# Substitutions in a minibinder against a Pseudomonadota metal-binding protein

Target, a metal-binding protein from Pseudomonadota: MKTMITTLFAALAGLQALAEPTPIDVYKTSTCGCCTAWMSHLGEEGFAPNGRDVEYDALTRFKQHSGVTPSLASCHTARIAGYVIEGHVPAQDIRRLLETRPEAIGLAVPQMPLGSPGMEMGDSRDAFDVLLIRADGSSEVFASYPAN

Starting binder: DSRKKLIKKFMKKYYKYMMKKFRLLIRVNKKNPKEAIMMMIKFDDQYDKFLNKLEEIPDDDEEGMEELMLRMEWYMQFFEEQMKFLMYEALKER

Predicted structure:
Amino acid sequence: MKTMITTLFAALAGLQALAEPTPIDVYKTSTCGCCTAWMSHLGEEGFAPNGRDVEYDALTRFKQHSGVTPSLASCHTARIAGYVIEGHVPAQDIRRLLETRPEAIGLAVPQMPLGSPGMEMGDSRDAFDVLLIRADGSSEVFASYPAN
Amino acid sequence: DSRKKLIKKFMKKYYKYMMKKFRLLIRVNKKNPKEAIMMMIKFDDQYDKFLNKLEEIPDDDEEGMEELMLRMEWYMQFFEEQMKFLMYEALKER
């Protein structure tokens, strides 16, 4: 009875450790408010965002080295499981990326569309796409969010 | 009345300022003129979206106008940083 409870508790602790929030490194400038708001969305959705404050020129070079062109750029660049996540990508699309593991650089939401995660303004939402970034720099629509 | 009018006045001044900077940036950015032009077009589109949303906010909704101004400030910071990047790239080639 005591041995069984101890074994079960150790197994639950092991499962909890395996189920810990998925880490995601978020590179941003120290003053980016929308970046912080996006990270809060990720935390609520089961990720463990780690903010990495960098100067703007270092962030820009990181985007370049990550395959993020100016047309795809947003206020922050994140990395998870070998993928690049540029901008205000909804957590559900990150999960689908990780479940399907397509051959790609990652995902982007260019700029900061009003109503995207971290850019909420009431019920208002501008239409935006989540783009899949291919290795050759081209992109395709991964998910679409219509305007409200 | 006067609050929304003051915000519109600020937005118009900011728009003129930014468009002037974009035109300069396009002129000096020999390596990536398309990227500067595209950013100017994106800025213009976003300005129109903010103006339209401001019109939709009731005159007595101070909280709504404050929320909009915050999102505008985040966008202003974003476009200013992007312009710094494109200027840096243009000067690096010289």

All structures and binding effects described here are computed, not measured.

## Trial 1: Lys53Ile and Glu67Tyr

With Lys53Ile in binder helix 2 and Glu67Tyr in helix 3, predicted binding is reduced. Lys53 lies against target Leu114 and Met121, hydrogen-bonds to Ser124 and forms a salt bridge with Asp126. Isoleucine, short and nonpolar, keeps only the Met121 contact, which may explain the drop. Position 67 only grazes the target with either residue. The starting design remains the baseline.

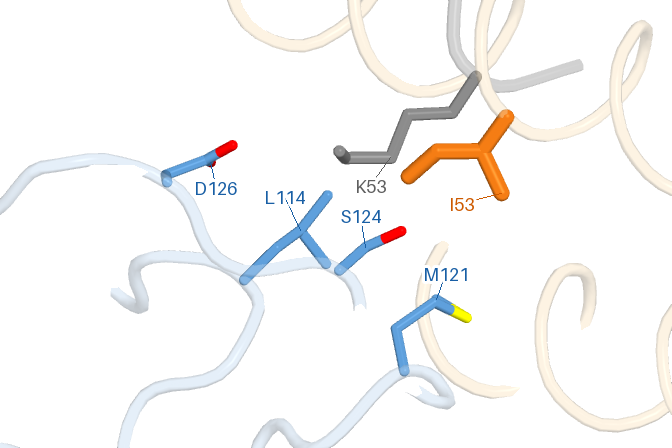
Lys53Ile with target Leu114, Met121, Ser124 and Asp126; close-ups show old side chains in gray, new ones in orange and target residues in blue. Throughout, dashed lines are the polar contacts of just the one model drawn; the text follows the consensus of the predictions, so the two can differ.

## Trial 2: Glu35Leu, Phe50Met and Lys53Met

Glu35Leu, Phe50Met and Lys53Met, all in helix 2, send computed binding down sharply. In the baseline, Glu35 rests on target Pro70 and Phe50 on target Leu114, while Lys53 supplies polar bonds that methionine cannot. The variant cannot be placed reliably on the target, so its contacts offer no explanation.

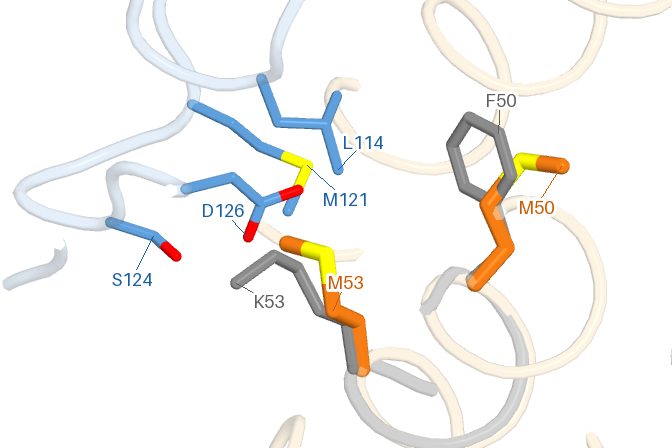
Lys53Met and Phe50Met, overlaid on the baseline pose, with target Leu114, Met121, Ser124 and Asp126.

## Trial 3: Phe50Asn, Trp74Glu and Gln82Arg

Combining Phe50Asn with Trp74Glu and Gln82Arg in helix 3 greatly reduces predicted binding. The binder adopts a different pose, and Asn50 has no stable partner. Glu74 sits by target Met121 and Gly122, whereas tryptophan covers Gly33, Cys34 and Met119. Position 82 trades its hydrogen bond with target Tyr56 for contacts with Gln111, Met112 and Met119. Any of the substitutions could drive the shift.

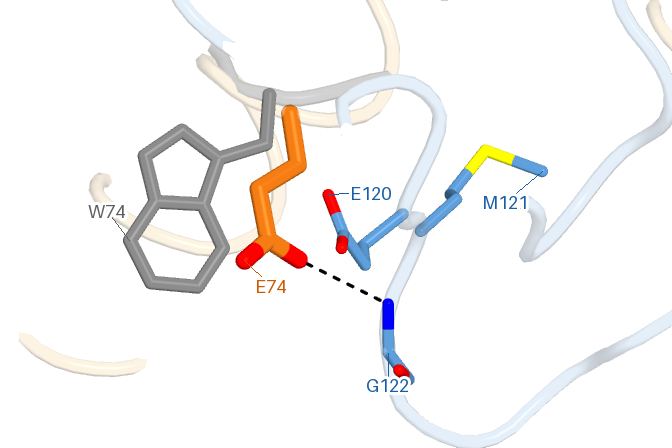
Trp74Glu, with the old binder overlaid on the variant's pose, beside target Glu120, Met121 and Gly122.

## Trial 4: Met38Phe, Phe78Met and Phe85Asn

After Met38Phe, Phe78Met and Phe85Asn, computed binding goes down. Binder Phe78 spans target Ala73, Ser74, Gln111 and Met112, but methionine reaches only Met112, suggesting that this patch suits a broad ring. Asn85 keeps target Tyr56 and Thr60 while losing Gln64. Phe38 sits more firmly on target Ser71, apparently without compensating.

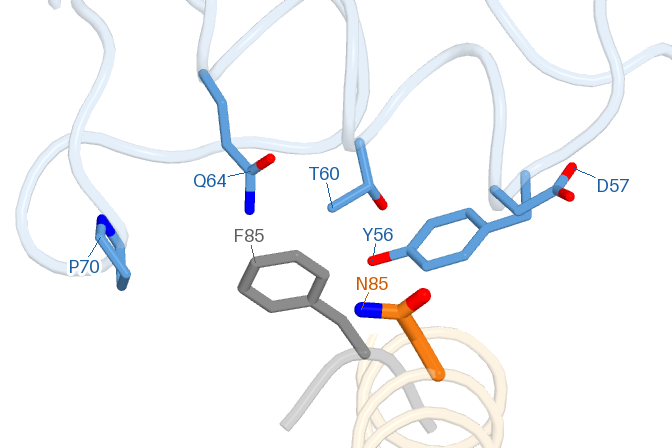
Phe85Asn with target Tyr56, Asp57, Thr60, Gln64 and Pro70.

## Trial 5: Arg71His and Trp74Asp

The helix 3 pair Arg71His and Trp74Asp improves predicted binding. His71 retains arginine's contacts with target Leu114, Met119 and the Glu120 backbone, adding packing against Met121 and a hydrogen bond to the Met119 backbone.

Asp74 gives up tryptophan's contact with target Met119 but hydrogen-bonds to the backbone of Gly33 and Cys34. These residues form a short helical stretch, and a small carboxylate is well suited to accepting bonds from exposed backbone NH groups. Either substitution could account for the gain, and both enter the baseline.

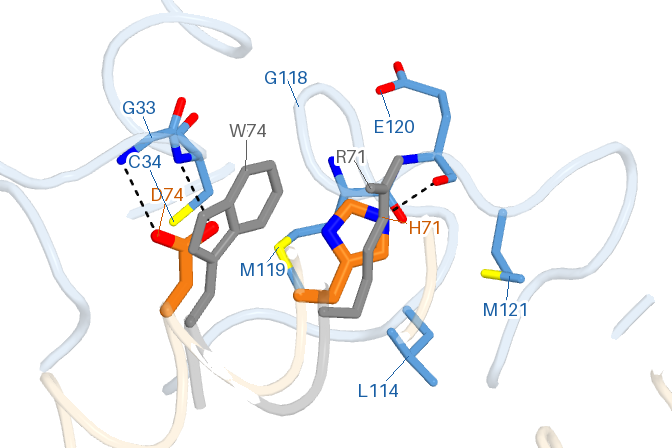
Arg71His and Trp74Asp with target Gly33, Cys34, Leu114 and Gly118 through Met121.

## Trial 6: Glu35Phe, Gln46Tyr and Leu68Ile

When Glu35Phe, Gln46Tyr and Leu68Ile are made together, computed binding goes down steeply. Position 35 still meets target Pro70, position 68 still meets target Met121, and position 46 remains a glancing contact. Binder Lys42 loses its hydrogen bond to the target Ser71 backbone, while binder Lys49 gains a salt bridge with Asp126. These modest changes do not explain so large a drop.

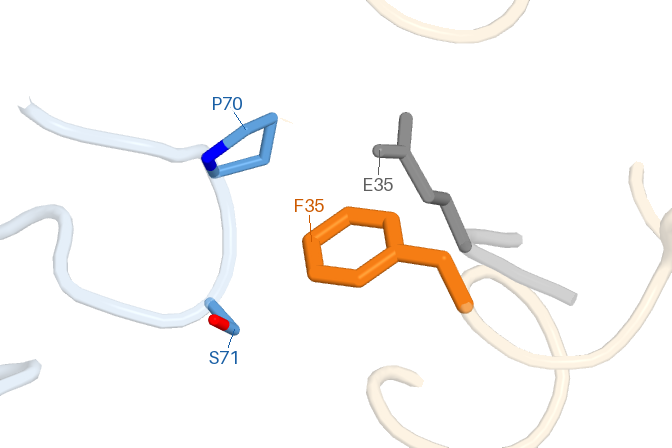
Glu35Phe with target Pro70 and Ser71.

## Trial 7: Phe79Asn, Gln82Thr and Lys84Met

Phe79Asn, Gln82Thr and Lys84Met in helix 3 leave predicted binding much reduced. Positions 79 and 82 only brush the target in the baseline, and Met84 lies on target Tyr56 as lysine does. Nearby, binder Tyr75 loses contacts with target Gln111, Met112 and Met119. Asparagine and threonine are relatively poor helix formers, so the cost may arise within the binder.

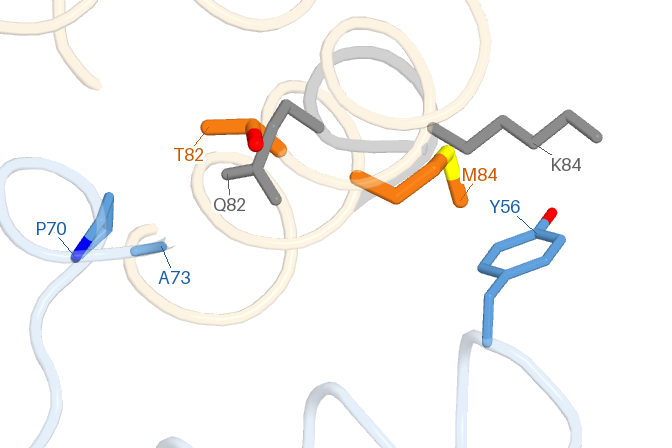
Gln82Thr and Lys84Met with target Tyr56, Pro70 and Ala73.

## Trial 8: Phe85His and Tyr88Leu

With Phe85His and Tyr88Leu, near the end of helix 3, predicted binding is essentially unchanged. His85 keeps a ring against target Thr60 and exchanges Gln64 for Tyr56. Neither residue at 88 engages the target consistently. This edge of the interface appears tolerant, and the baseline stands.

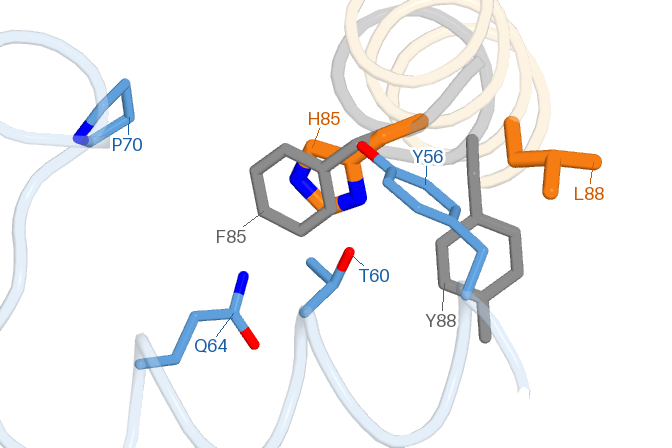
Phe85His and Tyr88Leu with target Tyr56, Thr60, Gln64 and Pro70.

## Trial 9: Met38His, Glu67Asn and Leu68Arg

Under Met38His, Glu67Asn and Leu68Arg, computed binding goes down heavily. His38 loses methionine's contact with target Ser71. Asn67 bonds to the target Glu120 backbone, replacing glutamate's contacts with Met121 and Gly122. Arg68 still touches target Met121, but brings a charge to a nonpolar partner. Binder Phe50 also leaves target Leu114, so weaker hydrophobic packing is a plausible cause.

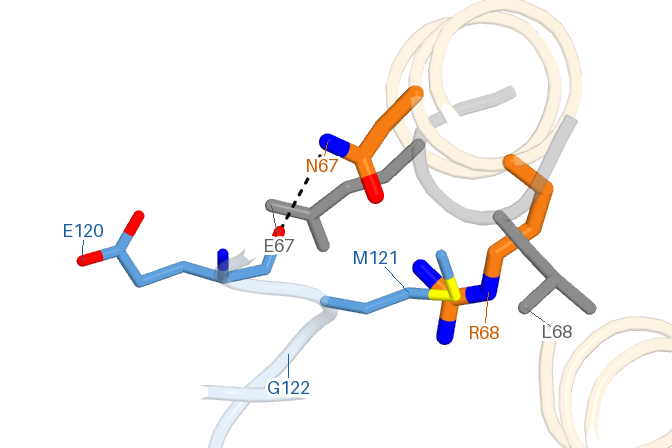
Glu67Asn and Leu68Arg with target Glu120, Met121 and Gly122.

## Trial 10: Leu68Tyr and Phe78Val

Leu68Tyr and Phe78Val together reduce predicted binding by a wide margin. Tyr68 preserves the contact with target Met121. Val78 touches target Cys75 and Met112 but misses Ala73, Ser74 and Gln111, and neighboring binder Tyr75 lets go of Gln111 and Met112. As in trial 4, removing the ring at 78 probably leaves this patch poorly covered.

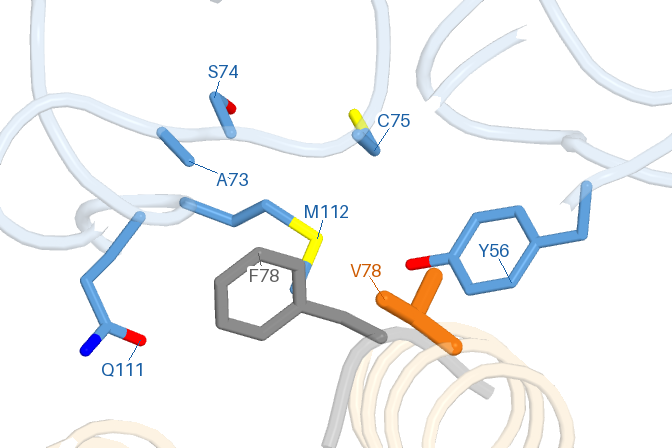
Phe78Val with target Tyr56, Ala73, Ser74, Cys75, Gln111 and Met112.

## Trial 11: Lys42Gln, Phe78Tyr and Phe85Tyr

For Lys42Gln, Phe78Tyr and Phe85Tyr, predicted binding is about the same. Tyr78 keeps a ring against target Ser74 and Met112, reaches Cys75 and hydrogen-bonds to the Ala73 backbone. Tyr85 lies on target Tyr56, Asp57 and Thr60. Gln42 stays on target Gln111 without lysine's bond to Ser71, suggesting that bond is dispensable. None is carried forward.

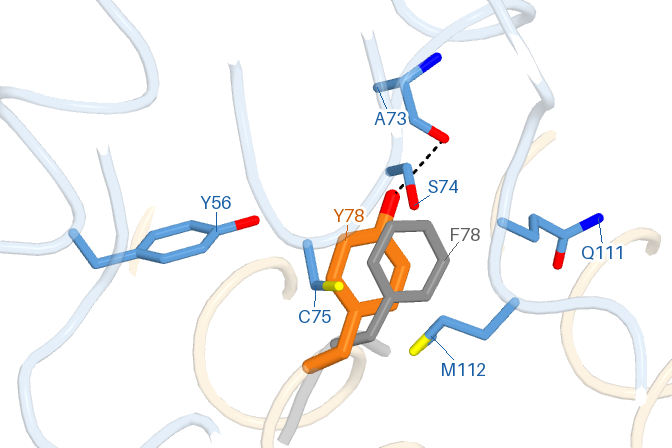
Phe78Tyr with target Tyr56, Ala73, Ser74, Cys75, Gln111 and Met112.

## Trial 12: Glu35Asp and Phe79Leu

Glu35Asp and Phe79Leu leave predicted binding effectively unchanged, and the baseline holds. The shorter acid still rests on target Pro70, and Leu79 sheds only a marginal contact with target Gln111. Binder Tyr75 loses much the same contacts as in trial 7, though it gains a hydrogen bond to Gln111. Those losses alone therefore seem unlikely to explain the earlier drop.

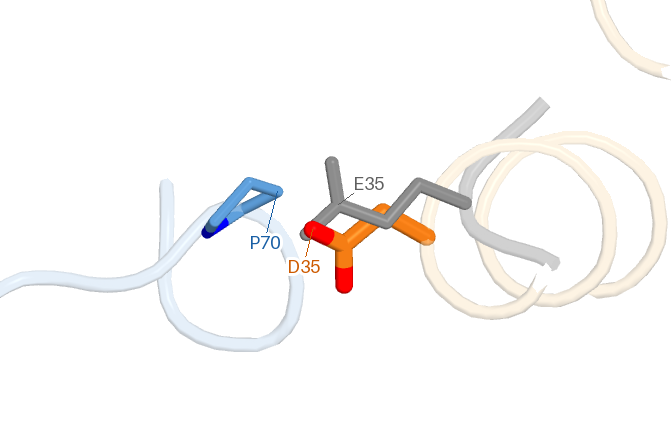
Glu35Asp with target Pro70.

## Trial 13: Gln77Phe, Phe78Tyr and Phe85Met

On making Gln77Phe, Phe78Tyr and Phe85Met, computed binding goes down. Binder Gln77 hydrogen-bonds to target Thr29 and Thr31, whereas phenylalanine cannot and merely skims Thr31. Met85 keeps target Thr60 and swaps Gln64 for Pro70. Tyr78 again bonds to the target Ala73 backbone and is tolerated in trial 11, so suspicion falls on 77 or 85.

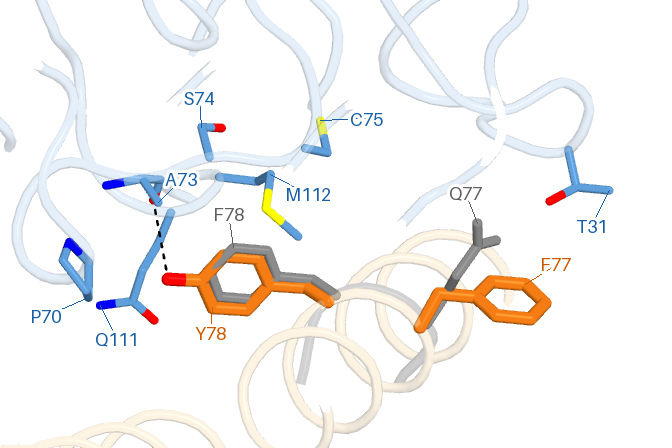
Phe78Tyr and Gln77Phe with target Thr31, Pro70, Ala73, Ser74, Cys75, Gln111 and Met112.

## Trial 14: Lys42Leu, Gly64Tyr and Glu81Arg

With Lys42Leu, Gly64Tyr and Glu81Arg, computed binding goes up. Leu42 replaces the hydrogen bond to target Ser71 with nonpolar packing and keeps Gln111. Arg81 stays on target Tyr56, and its long side chain adds a hydrogen bond to Thr29. Binder Tyr64 hardly meets the target, though replacing glycine may steady helix 3.

Elsewhere, binder Gln46 gains a bond to the target Met112 backbone as Tyr75 loses its own. Binder Lys53 loses its salt bridge with target Asp126, so that pairing appears optional. The contributions cannot be separated, and all three substitutions join the baseline.

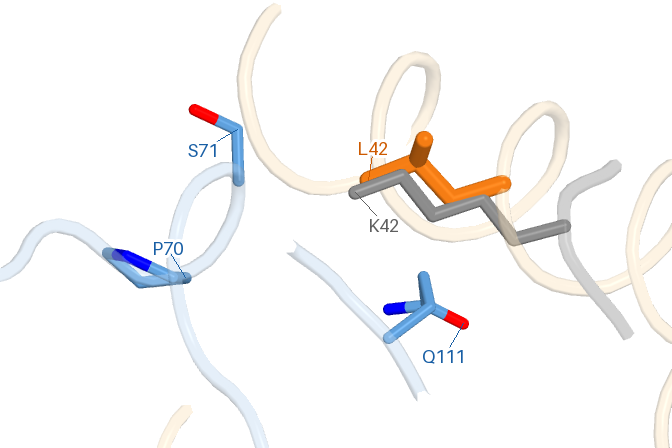
Lys42Leu with target Pro70, Ser71 and Gln111.

## Trial 15: Gln77Glu, Gln82Lys and Phe85His

Adding Gln77Glu, Gln82Lys and Phe85His strongly reduces predicted binding. Glu77 keeps the hydrogen bond to target Thr31, and His85 adds contacts with target Tyr56 and Asp57. Lys82, however, loses glutamine's bond to the target Pro70 backbone, while binder Met39 and Leu42 leave Pro70 and Ser71. Since His85 is tolerated in trial 8, the new charges at 77 and 82 are likelier causes.

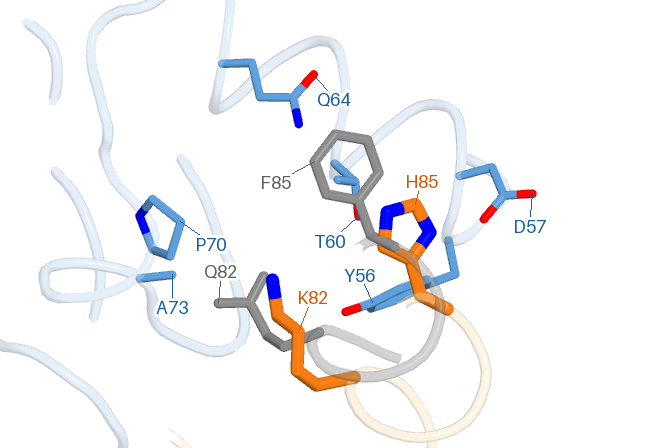
Phe85His and Gln82Lys with target Tyr56, Asp57, Thr60, Gln64, Pro70 and Ala73.

## Trial 16: Phe85His and Tyr88Leu

Repeated on the current baseline, Phe85His and Tyr88Leu again leave predicted binding roughly unchanged and are not adopted. His85 stays on target Thr60 and hydrogen-bonds to Gln64, while position 88 still lacks a lasting contact. This supports the view that histidine alone does not explain trial 15.

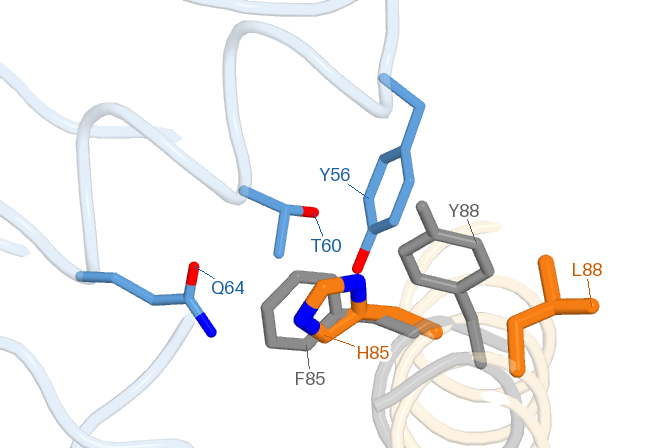
Phe85His and Tyr88Leu with target Tyr56, Thr60 and Gln64.

## Final design and target preferences

The best design comes from trial 14 and carries Lys42Leu, Gly64Tyr, Arg71His, Trp74Asp and Glu81Arg. Its modelled interface is confident, and its predicted binding is greatly improved over the start.

Final binder: DSRKKLIKKFMKKYYKYMMKKFRLLIRVNKKNPKEAIMMMILFDDQYDKFLNKLEEIPDDDEEYMEELMLHMEDYMQFFERQMKFLMYEALKER

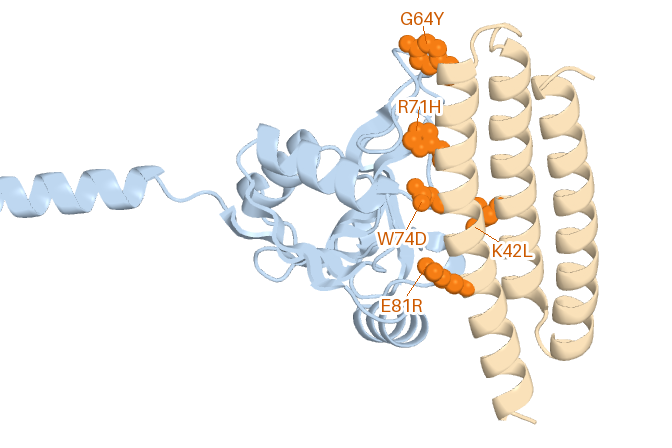
The final complex, with the target in pale blue, the binder in pale orange and side chains that differ from the start as orange spheres.

The predictions favor an interface carried by binder helices 2 and 3, though every preference is inferred from combined substitutions. Phe50, Lys53, Leu68 and His71 cover the target's nonpolar loop residues Leu114, Met119 and Met121, with Lys53 and His71 also supplying hydrogen bonds. Asp74 offers a short acid to the backbone of target Gly33 and Cys34. Tyr75 and an aromatic ring at 78 cover the patch around target Ser74 and Met112.

Around this center, the predictions favor nonpolar Leu42 against target Ser71, neutral hydrogen-bonding glutamines at 77 and 82, and Arg81 reaching target Thr29. Position 85 accepts phenylalanine, tyrosine or histidine. They disfavor combinations that remove the ring at 50 or 78, make 53 or 77 nonpolar, or replace Leu68 or Gln82.